Designing a minibinder against the 3-isopropylmalate dehydratase small subunit

The target is the small subunit of 3-isopropylmalate dehydratase from Pseudomonadota, an enzyme of leucine biosynthesis. The site spans several helices and neighbouring loops, with hydrophobic side chains lying among charged ones.

Target sequence: MQKFSSHTGTAVALLADNINTDQIIPSREMKRVSKHGLADGLFANLRYSDAATGGKNPNPEFVLNQPHANGASLLLSGANFGCGSSREHAVWALQEFGFRVIVASSFGSIFFDNCIANGMLPIILDQKNIATLAEHSKTGPLTVDLQQRSITSSSIRCYFNLDSNRQELLLNGLSAIDMTLKLAHEIENFIKNDESLRPWLYPQPEGAAKYRSQIPQPEAVAKRKTND

Starting binder, 80 residues: GELTPKQKKEVKNSEKLRKIIKFIEEGKFDDAEEELEKSIEENPKFVYVKLLFRRYLEDSSVSSLEQLKKYMRYRLFKKN

All structures and binding outcomes here come from prediction, and none from experiment. At the start, binder helix 1 lies along the target loop from R198 to P203, helix 2 meets target I110 and D113, helix 3 reaches target E88, L169 and I177, and helix 4 covers target T180 to I191. Each round changes the template, meaning the best design so far.

Round 1. The likely effect of F29S+L52V is that binding gets neither stronger nor weaker. In the template, binder F29 on helix 2 rests against target R224, and binder L52 on helix 3 against target I177. Both side chains shrink, but the variant cannot be placed reliably, so its contacts offer no explanation. The template stays.

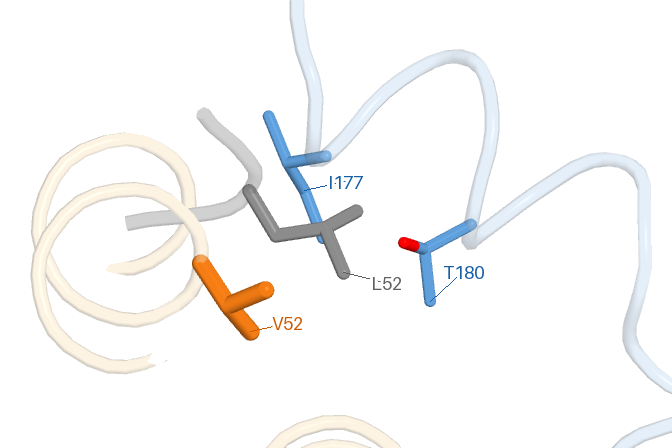
L52V near target I177 and T180, with the old side chain gray, the new one orange and target residues blue. Here and below, any dashes link polar atoms that lie close in one sampled model; the text follows the consensus of the predictions, so the two can differ.

Round 2. Binding is evaluated for R55Y+L57M, both on helix 3, and the pair is predicted to hurt it. Binder R55 lies against target I177 and forms a salt bridge with target D178, while binder L57 only grazes target R224. Tyrosine cannot supply that positive charge, a plausible cost, though the new pose is uncertain and either change could be responsible. Neither is kept.

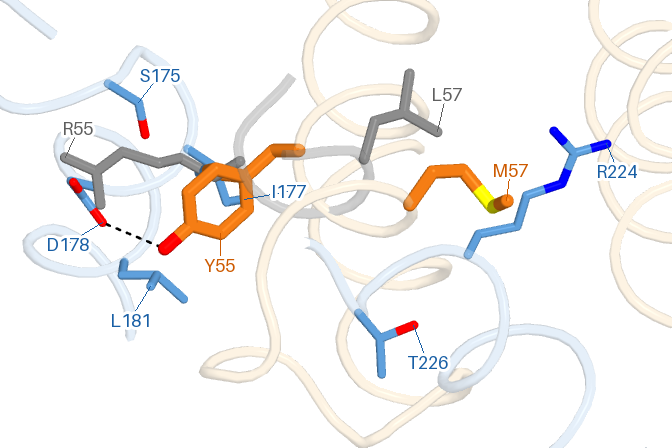
R55Y+L57M with target I177, D178, L181 and R224.

Round 3. The R75E variant's modelled grip on the target is about as tight as before. Binder R75 on helix 4 touches target T180, whereas the glutamate finds no lasting partner. The binder shifts and its F77 meets target R198, so the arginine's contact seems dispensable or compensated. The template is unchanged.

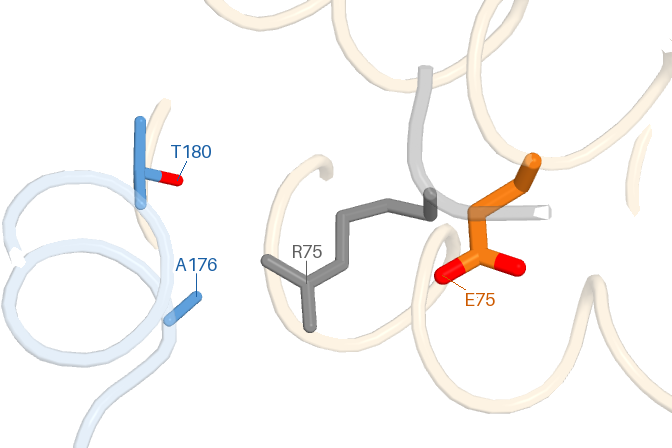
R75E beside target A176 and T180.

Round 4. Following R18W+R55K, the complex is predicted to be more stable. On helix 1, binder R18 touches only target P203; the tryptophan lies against target Y202 and P203 and hydrogen bonds to the backbone of target L201. Binder K55 still meets target I177 but lacks the bridge to target D178 in this shifted pose, while binder R73 gains one to target E195. A broad ring suits tyrosine and proline surfaces and may explain the gain, though the changes are not tested apart. Both enter the template.

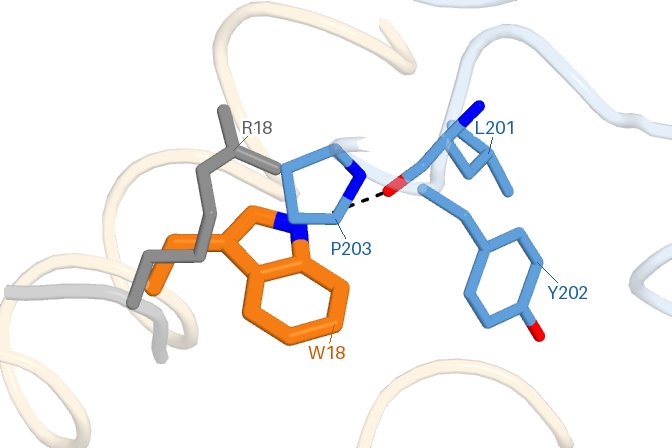
R18W with target L201, Y202 and P203, the old binder laid onto the new pose.

Round 5. Checked in silico, V47L looks like a binder upgrade. In the template, binder V47 on helix 3 sits against the polar target residues D113 and N114. The pose moves, and leucine instead reaches target R166 and L169, probably a better setting for a hydrophobic side chain. Binder S14 also takes over from binder W18 in hydrogen bonding to target L201. V47L is carried forward.

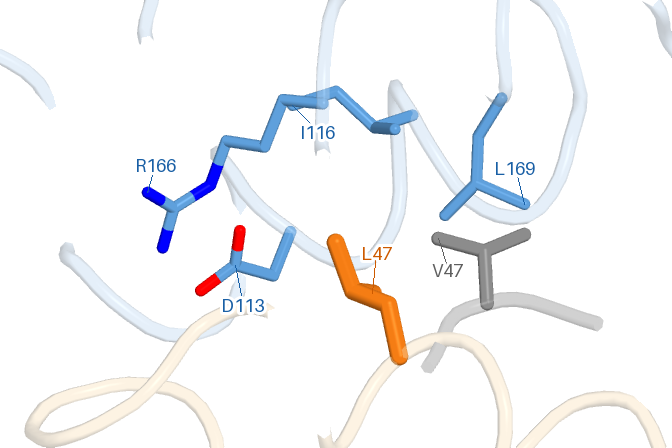
V47L among target D113, I116, R166 and L169, the old binder laid onto the new pose.

Round 6. The K55E mutant should bind the target less avidly than the template. By now binder K55 has a salt bridge to target D178 and leans on target L181. Glutamate loses both and merely brushes target L174 and I177. Together with round 2, this suggests that the nearby aspartate favors a positive partner. The lysine stays.

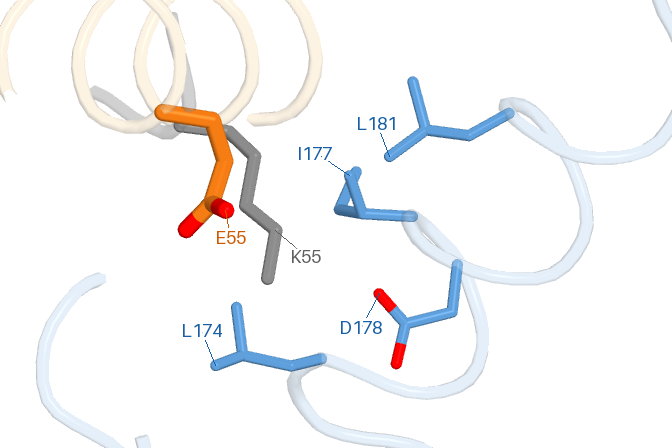
K55E with target L174, I177, D178 and L181.

Round 7. The likely effect of S64R+F77Y is that binding stays about level. Binder position 64, in a loop, holds no steady contact with either side chain. On helix 4, binder F77 touches target L201 and makes a backbone hydrogen bond to target R198. Tyrosine retains these, adds contact with target F190 and Y202, and bonds to the backbone of target L201. Binder R54 and R73 lose hydrogen bonds to the target backbone, which may cancel the gains. The pair is set aside.

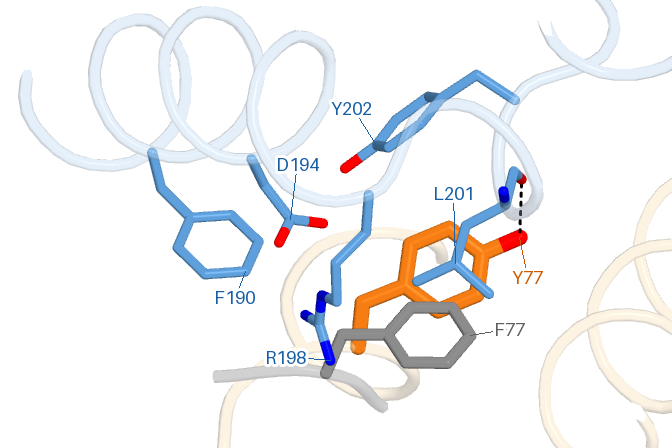
F77Y among target F190, R198, L201 and Y202.

Round 8. Binding is evaluated for E37N+Y71V, and the pair is computed to help it. Binder position 37 on helix 2 touches target I110 before and after. On helix 4, valine keeps the tyrosine's contacts with target L181 and I187 but gives up target T180, which binder Y74 and R75 now engage as the pose adjusts. The smaller residue may let the helix settle better, but its share cannot be separated from that of E37N. Both are kept, although binder E33 ends up near the like charge of target E88.

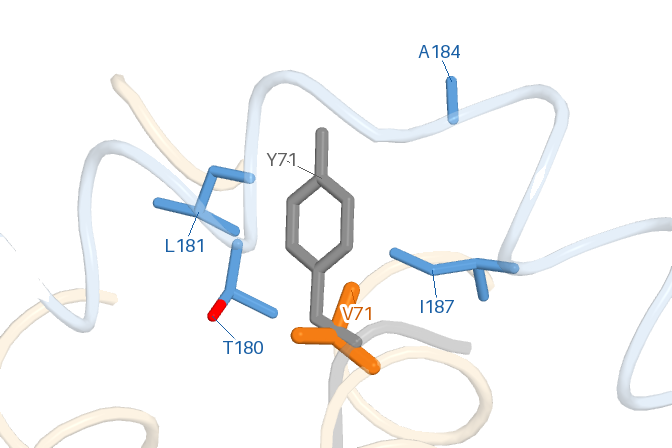
Y71V with target T180, L181, A184 and I187.

Round 9. The E41Q variant's predicted grip is hardly tighter or looser than before. On helix 2, glutamine preserves the glutamate's hydrogen bond to target S109, so that bond appears not to need a charge. Contact with target I110 lapses, as does the bridge from binder K50 to target E88, without evident cost. The template keeps E41.

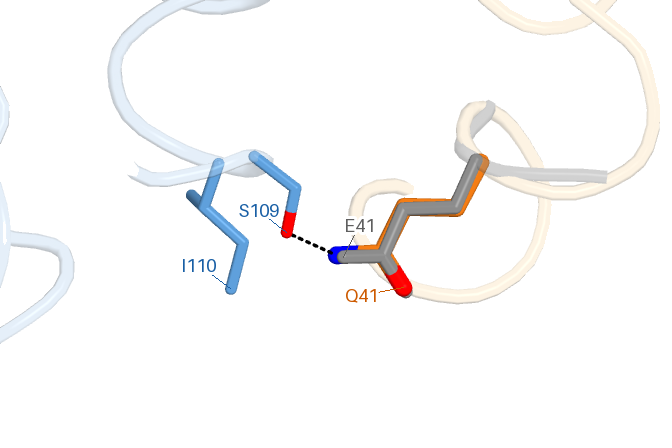
E41Q beside target S109 and I110.

Round 10. Following K79E, the modelled complex is about equally stable. Binder K79, in the terminal loop, has no regular partner, and glutamate only skims target R198. The position is probably too peripheral for its charge to matter, and the change is dropped.

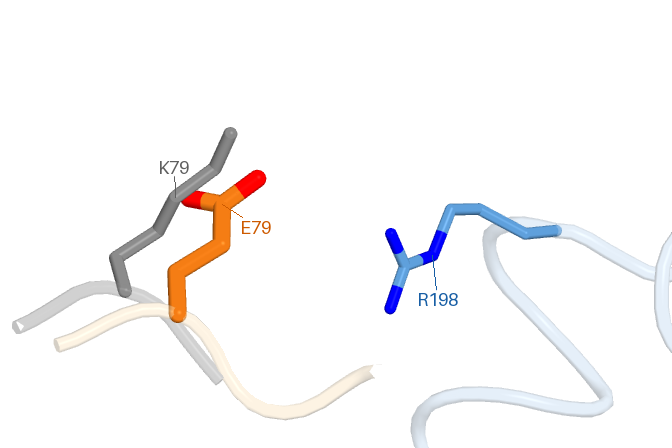
K79E near target R198.

Round 11. Checked in silico, E10F+L65K looks like a severe downgrade. Binder E10 on helix 1 forms a salt bridge with target R198. Phenylalanine lies against target R198 and L201 but cannot pair with the charge, and binder F77 loses its backbone hydrogen bond to the same arginine. Binder position 65 on helix 4 makes no stable target contact either way, though lysine there might disturb the binder's own fold. Either change could contribute, and neither is kept.

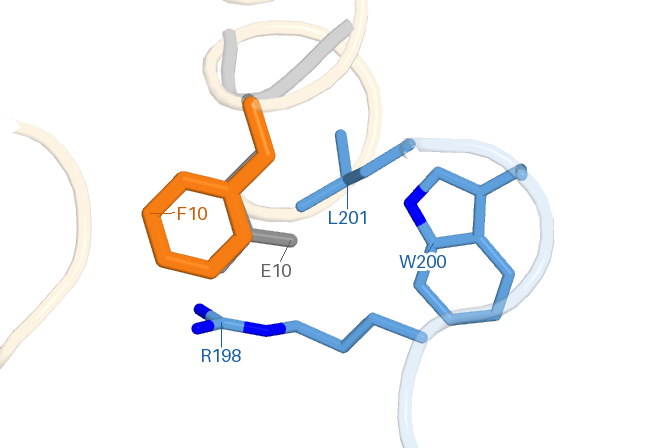
E10F with target R198, W200 and L201.

Round 12. The E25D+F77R mutant is expected to bind less avidly than the template. On helix 1, binder E25 has only a faint touch on target Q214 and Q217, which aspartate does not sustain. Binder R77 retains the phenylalanine's contacts and adds hydrogen bonds to target Y202 and the backbone of target L201, while binder R73 loses its bond to that backbone. The contacts do not readily explain the decline, though a charge beside hydrophobic target F190 and L201 may be costly. The template stands.

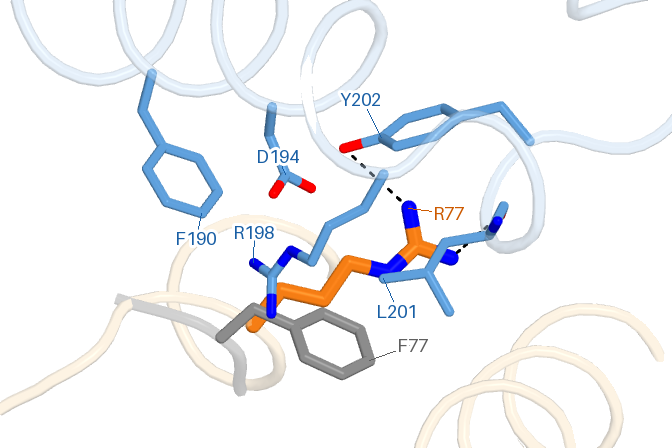
F77R among target F190, D194, R198, L201 and Y202.

Round 13. The likely effect of L3F+S61G, both in loops, is that binding gets stronger. Binder L3 scarcely reaches target W200, whereas phenylalanine rests against it, and binder Q7 loses its contact there. Binder position 61 only grazes target L181 as serine or glycine. Contact between aromatic rings is a plausible source of the gain, but the flexibility of glycine could also matter. Both join the template.

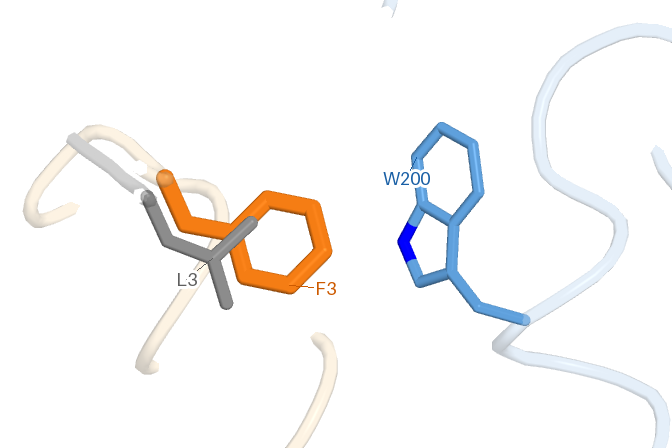
L3F beside target W200.

Round 14. Binding is evaluated for R73I, which is predicted to help it. On helix 4, isoleucine keeps the arginine's contacts with target I191 and Y202 and gives up its hydrogen bond to the backbone of target L201. Binder W18 regains a bond to that backbone, and binder W18 and F77 both close onto target Y202. A compact nonpolar residue seems to suit this hydrophobic cluster better than a long charged one. R73I is adopted.

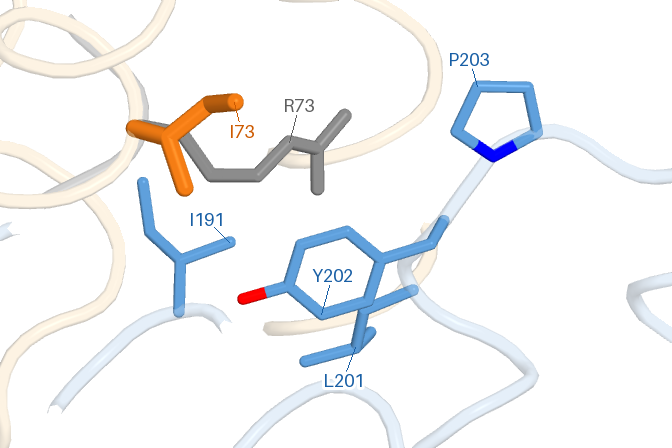
R73I with target I191, L201, Y202 and P203.

Round 15. The W18L+L47N variant's predicted grip is far looser than before. Binder L18 touches target L201 but loses the tryptophan's hydrogen bond and its hold on target Y202 and P203. Binder N47 still meets target L169 and adds a hydrogen bond to target D113, while binder F77 loses its contact with target F190 and its bond to target R198. Reduced hydrophobic contact at both positions would fit rounds 4 and 5, though their shares are unknown. Both changes are discarded.

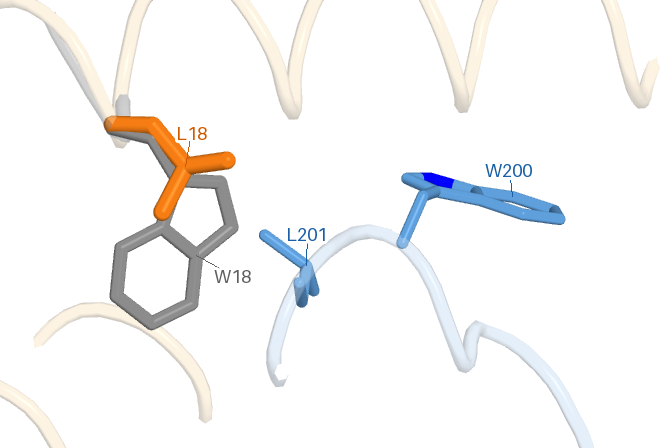
W18L with target W200 and L201, the old binder laid onto the new pose.

The best design is the template from round 14, carrying L3F+R18W+E37N+V47L+R55K+S61G+Y71V+R73I. It is predicted to bind far better than the start, and its interface is modelled with confidence.

Final sequence: GEFTPKQKKEVKNSEKLWKIIKFIEEGKFDDAEEELNKSIEENPKFLYVKLLFRKYLEDSGVSSLEQLKKVMIYRLFKKN

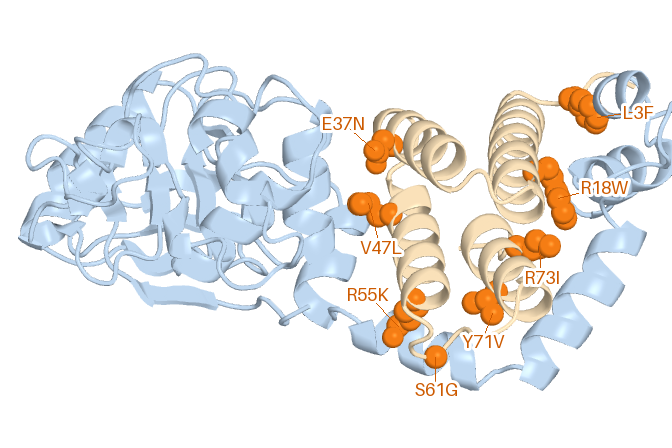
The whole final complex, with the target pale blue, the binder pale orange and side chains that differ from the start as orange spheres.

The predictions favor a binder that covers two hydrophobic regions of this target. Around target F190, I191 and W200 to P203, they favor aromatic rings at binder positions 3, 18 and 77 and a compact nonpolar residue at 73, next to binder Y74. Along target L169, I177 and L181, they favor aliphatic side chains such as binder L47, L51 and V71. Of these, only binder L47 and I73 are supported by single changes; the others rest on paired changes or modelled contacts.

The predictions also favor matched charges around those regions: a positive residue at binder position 55 for target D178 and, less certainly, an acid at binder position 10 for target R198. They argue against an acid at binder position 55 and, from paired changes, against tyrosine there, arginine at 77, a smaller residue at 18 or a polar one at 47. Reversing the charge at binder position 75 or 79 makes little predicted difference, and an added hydrogen bond is not enough reason to give up a well-placed hydrophobic side chain.